Mutating a minibinder against a bacterial SH3 domain-containing protein

The target is a bacterial dipeptidyl-peptidase SH3 domain-containing protein from Alphaproteobacteria.

Target sequence: MLAMTGPSVSADPGCLPVRGDLAHIKLAGRYFVPHYAVPMPRALKSGAILRVFGRDDAEVIADLPAGETFNVLDIAGKWSWGQLGEDGAVGYVALSDLEAA

Starting binder: SIIYYILQFFTNAINYILIIFREAVKKKASKKLIKKLQKMAEILIEKMEKIVDENLSSSSSKYKYYKLLLKIRRKSLKELVKEAN

This is the structural model for those sequences.
Amino acid sequence: MLAMTGPSVSADPGCLPVRGDLAHIKLAGRYFVPHYAVPMPRALKSGAILRVFGRDDAEVIADLPAGETFNVLDIAGKWSWGQLGEDGAVGYVALSDLEAA
Amino acid sequence: SIIYYILQFFTNAINYILIIFREAVKKKASKKLIKKLQKMAEILIEKMEKIVDENLSSSSSKYKYYKLLLKIRRKSLKELVKEAN
Repeated sequence: MLAMTGPSVSADPGCLPVRGDLAHIKLAGRYFVPHYAVPMPRALKSGAILRVFGRDDAEVIADLPAGETFNVLDIAGKWSWGQLGEDGAVGYVALSDLEAA
Repeated sequence: SIIYYILQFFTNAINYILIIFREAVKKKASKKLIKKLQKMAEILIEKMEKIVDENLSSSSSKYKYYKLLLKIRRKSLKELVKEAN
């Protein structure tokens, strides 16, 4: 299980890059987790899809515009977790949908 | 390496102090308690930075990560101190 249940898991607002044990380093003064991530910007390929979880059958949050920046915060298997732009939607995008750095 | 275990300990300890400090400010705790919490946070940040500077190569990604983390924490502490006044 990639996510932990708990009261503080009050639903992420969809644009808050916090995931249980990990948060965007910009949040280090406001959200307290054991690990922080420095964003790695990557451009989106055509047809990229933002999903709730890192699985092919996960609910789709949005179809993403090609060329837009996805700020990658974590990579596991064939999935990246990150944030669209600086304050956009948070979720999972397949690594195959990201341009090389 | 034992250094990263120590650095993780400090990361967690500073988290807890900042949580407590934030709650104390919110609840308008005494100036005595606020100053004590501020001092504790400052000491932990200073000790962690010394460990980073003395044990990690300044060119390493780990050094850069911890220096950025500490910079953000110092900024957050300054903001909390201002809010407490």

All structures and effects on binding are computed, not measured by experiment.

1. Y65W, L68M and I72F change binder helix 3 residues that rest against target Ile25, with Tyr65 also touching target Tyr36 and hydrogen-bonding to its backbone. As a result, predicted affinity decreases. No reliable pose emerges, perhaps because the bulkier rings crowd this patch.

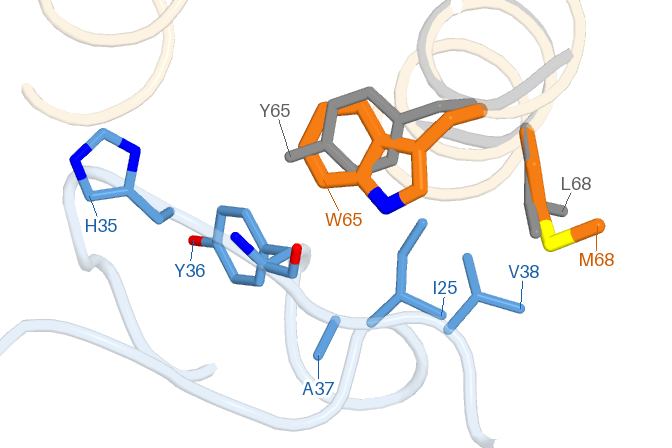
Y65W and L68M overlaid on the earlier pose, with old side chains gray, new ones orange, and target residues including Ile25 and Tyr36 blue. Each close-up shows one of several predicted models, with close polar atoms joined by dashes; the text counts only contacts that most of the models share.

2. S76R replaces a helix 3 serine that touches target Gly29 and hydrogen-bonds to its backbone. Against the starting design, the variant wins on predicted affinity and is carried forward. Arg76 keeps those contacts and reaches target Arg30, while binder Glu79 gains a salt bridge to Arg30 and binder Asn15 a hydrogen bond to target Tyr36. These gains probably outweigh repulsion between the arginines.

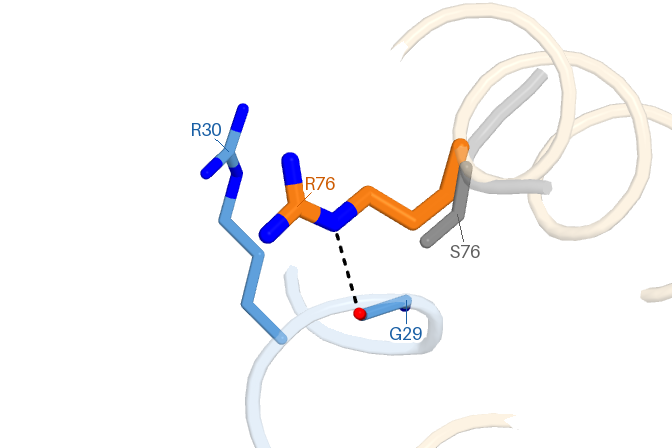
S76R beside target Gly29 and Arg30.

3. Q8I, L68I and R76F alter the binder's contacts with the target's Pro34 backbone, Ile25 and Gly29–Arg30 loop, respectively. Introducing them greatly decreases predicted affinity. The binder cannot be placed confidently, possibly because Ile8 and Phe76 lack side-chain hydrogen-bond donors.

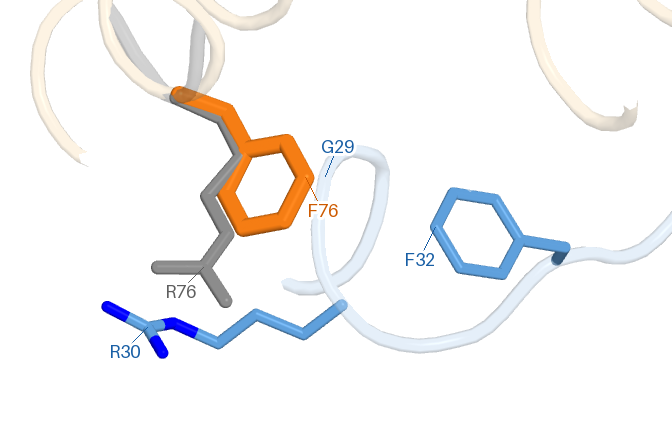
R76F overlaid on the earlier pose, near target Gly29, Arg30 and Phe32.

4. Q8L, N12Q, I19M and R73K come together. Binder Gln8 bonds to target Pro34 and binder Ile19 lies against target Phe32, while Asn12 and Arg73 only graze the target. The mutations make modelled binding much weaker. With no dependable pose, the cause stays open.

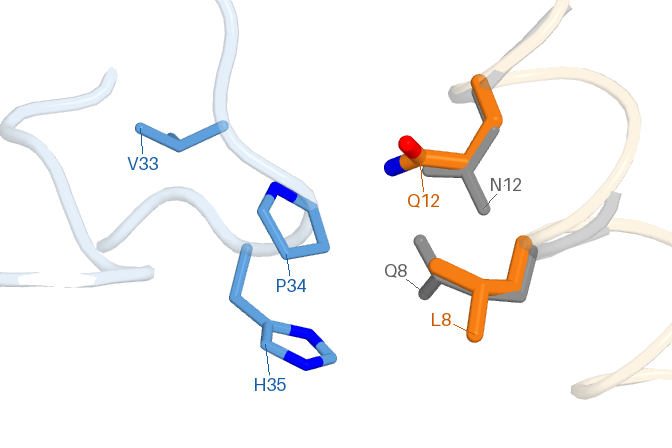
Q8L and N12Q overlaid on the earlier pose, near target Val33, Pro34 and His35.

5. L68M, I72M and R73L alter helix 3, where Leu68 and Ile72 cover target Ile25 and Arg73 brushes target Ala28 and Tyr36. The predicted binding verdict is much worse. The pose is uncertain; flexible methionines may fit less snugly than the branched residues they replace.

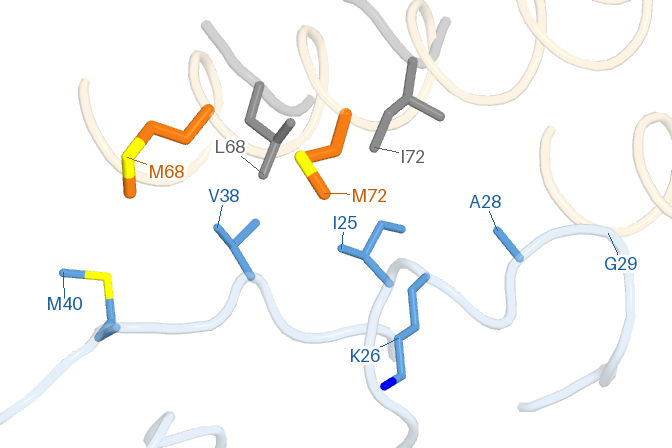
I72M and L68M near target Ile25, Lys26, Ala28 and Val38.

6. R22E, R76N and E79L replace binder residues that hydrogen-bond to the target's Gly29–Arg30 backbone or pair with Arg30's charge. Predicted affinity falls steeply as a result. No convincing pose is found, and leucine's inability to form the salt bridge may contribute.

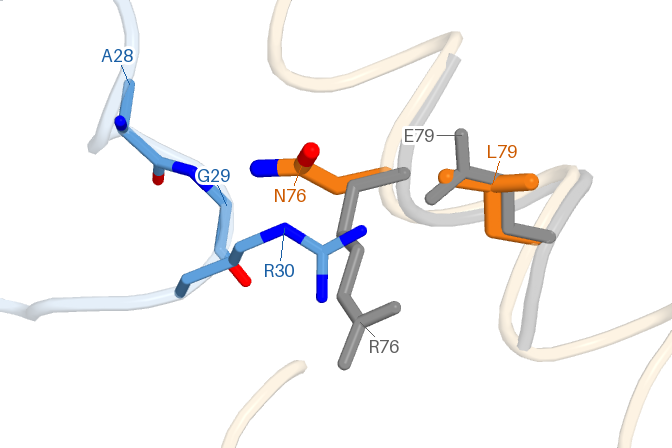
R76N and E79L overlaid on the earlier pose, near target Gly29 and Arg30.

7. Y65W, R76H and E79K change the binder tyrosine on target Ile25, Tyr36 and Val38, and the charged pair beside target Arg30. Against the best design so far, this variant loses heavily on predicted affinity. Its placement is unresolved, but Lys79 would plausibly repel the arginine that glutamate attracts.

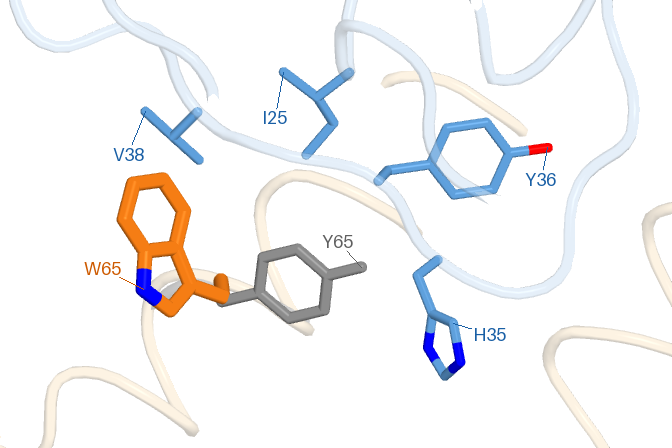
Y65W overlaid on the earlier pose, near target Ile25, Tyr36 and Val38.

8. I2L, Q8H, I72A and R76Q combine a position lacking steady contact with positions touching target Pro34, Ile25 and Ala28, and the Gly29–Arg30 loop. Introducing them sharply lowers expected affinity. There is no trustworthy pose, though alanine may be too small to cover target Ile25.

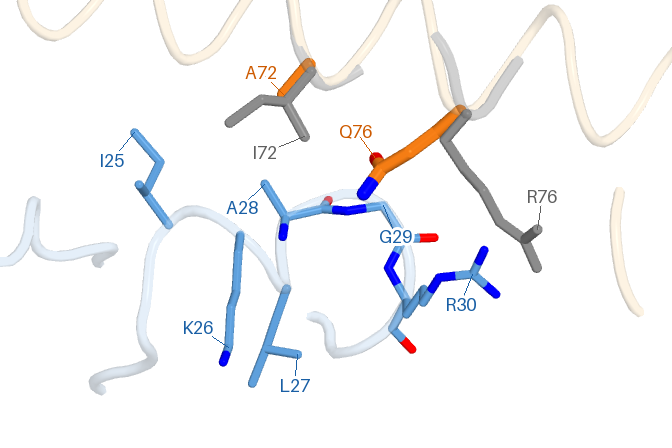
R76Q and I72A overlaid on the earlier pose, near target Ile25, Ala28, Gly29 and Arg30.

9. N15S, Y65F, L68K and R73S affect both Asn15 and Tyr65, which hydrogen-bond to target Tyr36, along with binder Leu68 on target Ile25 and the loosely engaged binder Arg73. They make predicted binding far weaker. No clear pose results; lost hydrogen bonds and a charge on a nonpolar patch are possible causes.

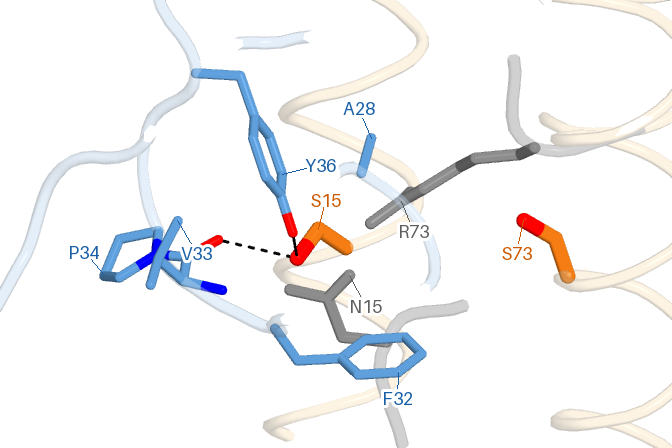
N15S and R73S near target Ala28, Phe32 and Tyr36.

10. N15Y, I19Q, Y65G and L68K replace helix 1 residues on target Phe32 and helix 3 residues on target Ile25. In the computed verdict, binding worsens greatly. The binder finds no settled position, plausibly because both patches lose hydrophobic cover.

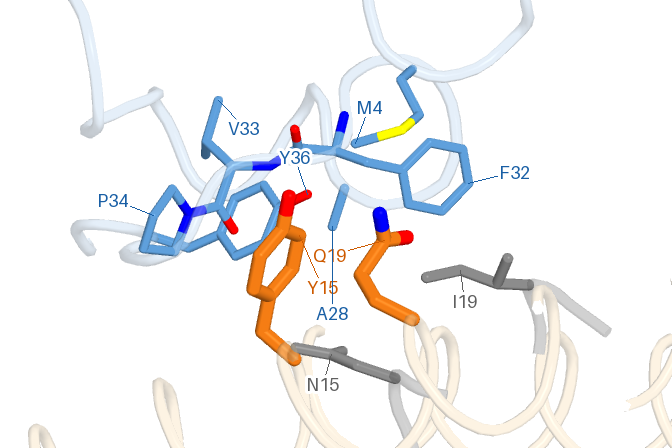
N15Y and I19Q near target Phe32, Val33 and Tyr36.

11. N15W, L18Y and I72L change binder Asn15 and Leu18, both against target Phe32, and binder Ile72, against target Ile25 and Ala28. As a result, modelled affinity drops sharply. No reliable pose is available, but the large rings may overcrowd the target loop.

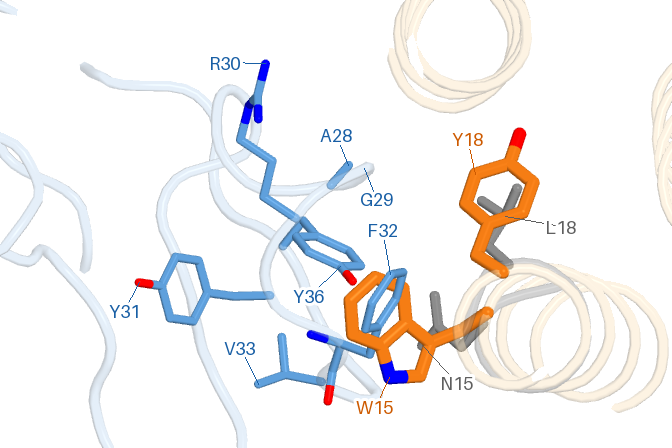
N15W and L18Y overlaid on the earlier pose, near target Gly29, Phe32 and Tyr36.

12. N12F, I34L and R73Y change lightly engaged binder positions: Asn12 grazes target Pro34, Arg73 grazes target Ala28 and Tyr36, and Ile34 in helix 2 has no steady contact. Against the best design so far, the variant wins by a wide margin on predicted affinity and is carried forward. Phe12 meets target Phe32 and Pro34, Tyr73 covers target Ala28 and Gly29, and Leu34 remains uninvolved. Binder Asn15 moves its backbone hydrogen bond from target Val33 to Gly29, Leu18 shifts from target Phe32 to Gly29, and Tyr65 loses its packing against target Tyr36. The new rings may seat the loop better, although no mutation is isolated.

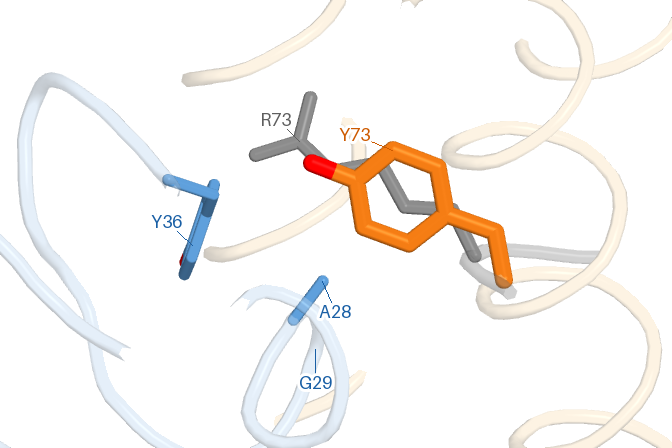
R73Y near target Ala28, Gly29 and Tyr36.

13. I19V, I72L and R76K are conservative swaps. Binder Ile19 touches target Arg30 and Phe32, Ile72 touches target Ile25 and Lys26, and Arg76 touches target Gly29 and Arg30. Introducing them greatly reduces predicted affinity. No confident placement remains, suggesting that shape matters as well as chemical class.

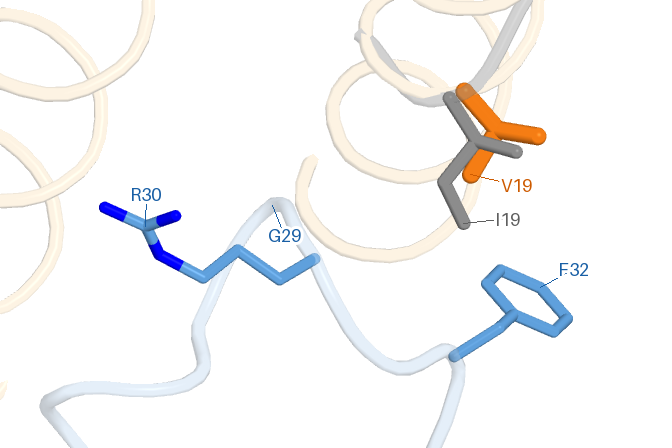
I19V overlaid on the earlier pose, near target Gly29, Arg30 and Phe32.

14. F12Y, N15I and Y65R alter the binder ring on target Phe32 and Pro34, the amide bonded to target Gly29 and Tyr36, and the ring on target Ile25 and Val38. They make modelled binding much weaker. Tyr12 bonds to the target's Pro34 backbone as binder Gln8 lets go. Ile15 packs without hydrogen bonds, while Arg65 keeps the bond to the target's Tyr36 backbone without the packing. Binder Ile19 and Tyr73 also lose target Phe32 and Gly29, respectively. Together these losses probably explain the drop.

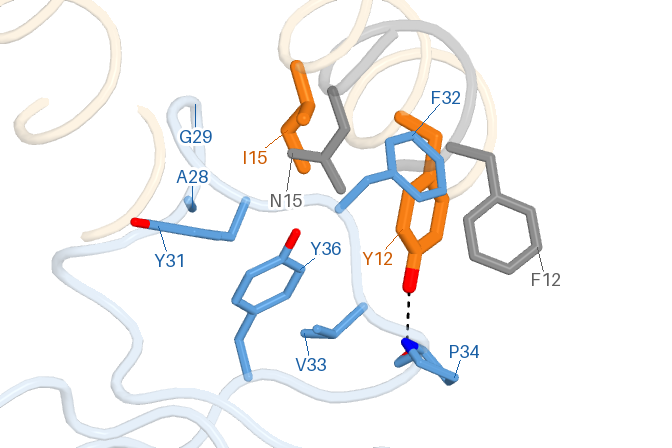
N15I and F12Y near target Gly29, Phe32, Pro34 and Tyr36.

15. Y5I, Q8Y, V25I and I72V come next. Binder Tyr5 and Val25 lack steady contacts, Gln8 bonds to target Pro34, and Ile72 touches target Ile25 and Lys26. The predicted verdict is improved binding, and all four are kept. Val72 adds target Ala28, Tyr8 only grazes target Pro34, and binder Phe12 loses that proline, while binder positions 5 and 25 stay uninvolved. Valine may fit better, but its share is not isolated.

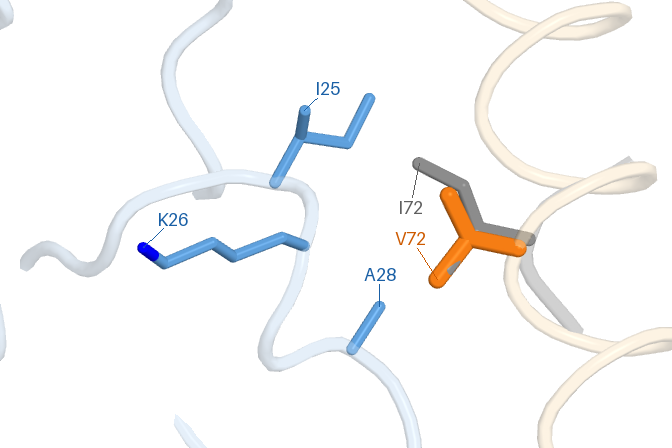
I72V near target Ile25, Lys26 and Ala28.

16. N15Q, Y16F and R76A change the binder amide bonded to target Gly29 and Tyr36, a tyrosine brushing target Phe32, and the arginine on target Gly29 and Arg30. As a result, predicted affinity decreases greatly. Gln15 keeps the Tyr36 bond but not the Gly29 bond, Phe16 has no steady contact, and Ala76 merely skims target Ala28. Binder Arg22 gains a bond to Gly29, but binder Ile19 leaves Arg30. A looser hold on this target loop is the likely cause.

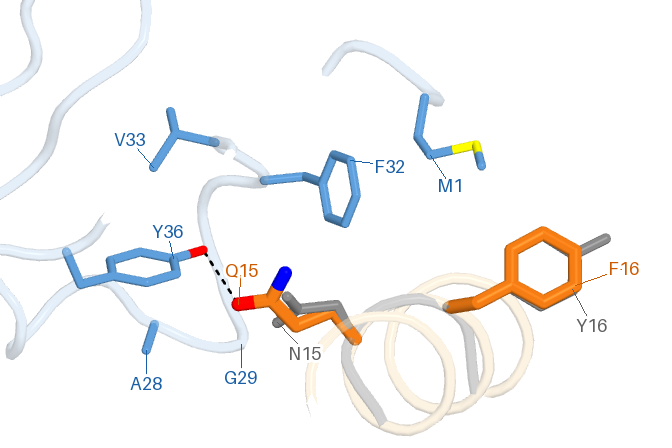
N15Q and Y16F near target Gly29, Phe32 and Tyr36, with the old binder overlaid on the new pose.

17. V72M lengthens the binder side chain on target Ile25, Lys26 and Ala28. Against the best design so far, the variant roughly ties on predicted affinity, so valine stays. Met72 loses Ala28 and binder Ile19 loses target Arg30, while binder Leu69 gains target Tyr36, which may compensate.

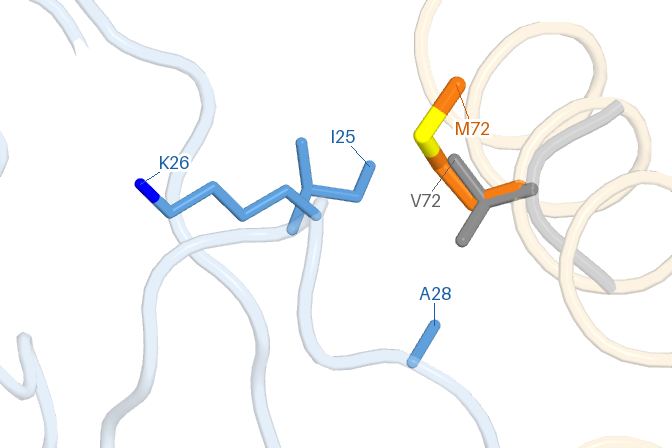
V72M near target Ile25, Lys26 and Ala28.

18. F12S removes a helix 1 ring lying against target Phe32. Introducing it leaves predicted affinity about unchanged, and Phe12 is retained. Serine still touches Phe32, so the ring seems dispensable here. This hints, without proof, that R73Y matters more in variant 12.

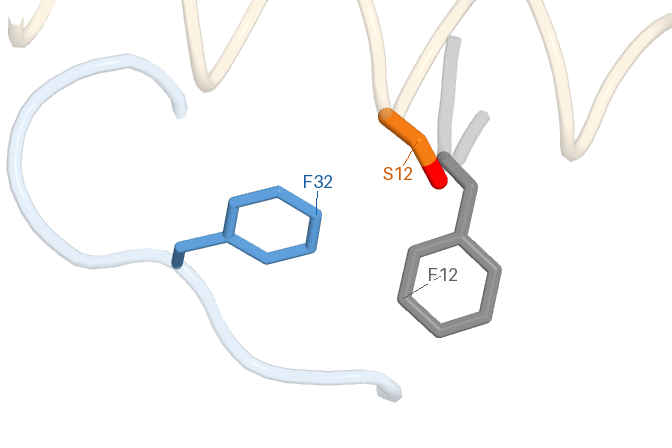
F12S beside target Phe32.

19. Y8Q restores glutamine where binder Tyr8 grazes target Pro34. It makes modelled binding essentially no different, and Tyr8 stays. Gln8 regains its bond to the Pro34 backbone and binder Phe12 again meets that proline, suggesting these contacts add little.

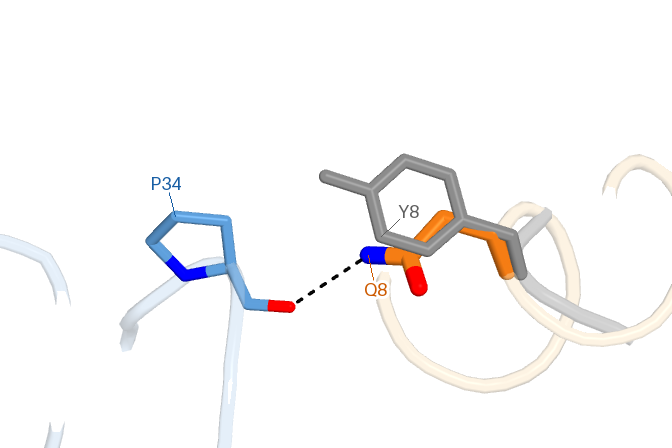
Y8Q beside target Pro34.

The best design overall is variant 15, which carries Y5I, Q8Y, N12F, V25I, I34L, I72V, R73Y and S76R. It has a confidently modelled interface and is predicted to bind far better than the start.

Final binder: SIIYIILYFFTFAINYILIIFREAIKKKASKKLLKKLQKMAEILIEKMEKIVDENLSSSSSKYKYYKLLLKVYRKRLKELVKEAN

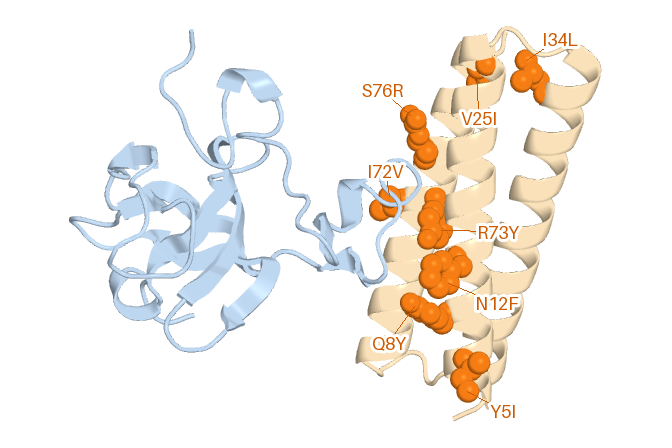
The final complex, with the target pale blue, the binder pale orange and side chains that differ from the start as orange spheres.

The predictions favor a binder that covers the target's Ile25–Val38 patch and grips its loop from Ala28 to Phe32. On the patch, they favor binder Tyr65, which combines ring packing with a hydrogen bond to the target's Tyr36 backbone, alongside leucines at 68 and 69 and a medium-sized nonpolar residue, valine or methionine, at 72. On the loop, they favor the short amide of binder Asn15, hydrophobic Leu18 and Ile19, aromatic Tyr73, and long Arg76, with acidic Glu79 pairing with target Arg30. Only S76R shows a predicted gain on its own, while binder positions 8 and 12 tolerate the single swaps tried.

The predictions disfavor replacing binder Asn15, Ile19, Tyr65 or Arg76, removing the acid at 79, or putting a charge on the nonpolar patch. These cautions all come from combined mutations, so each individual cost remains an inference.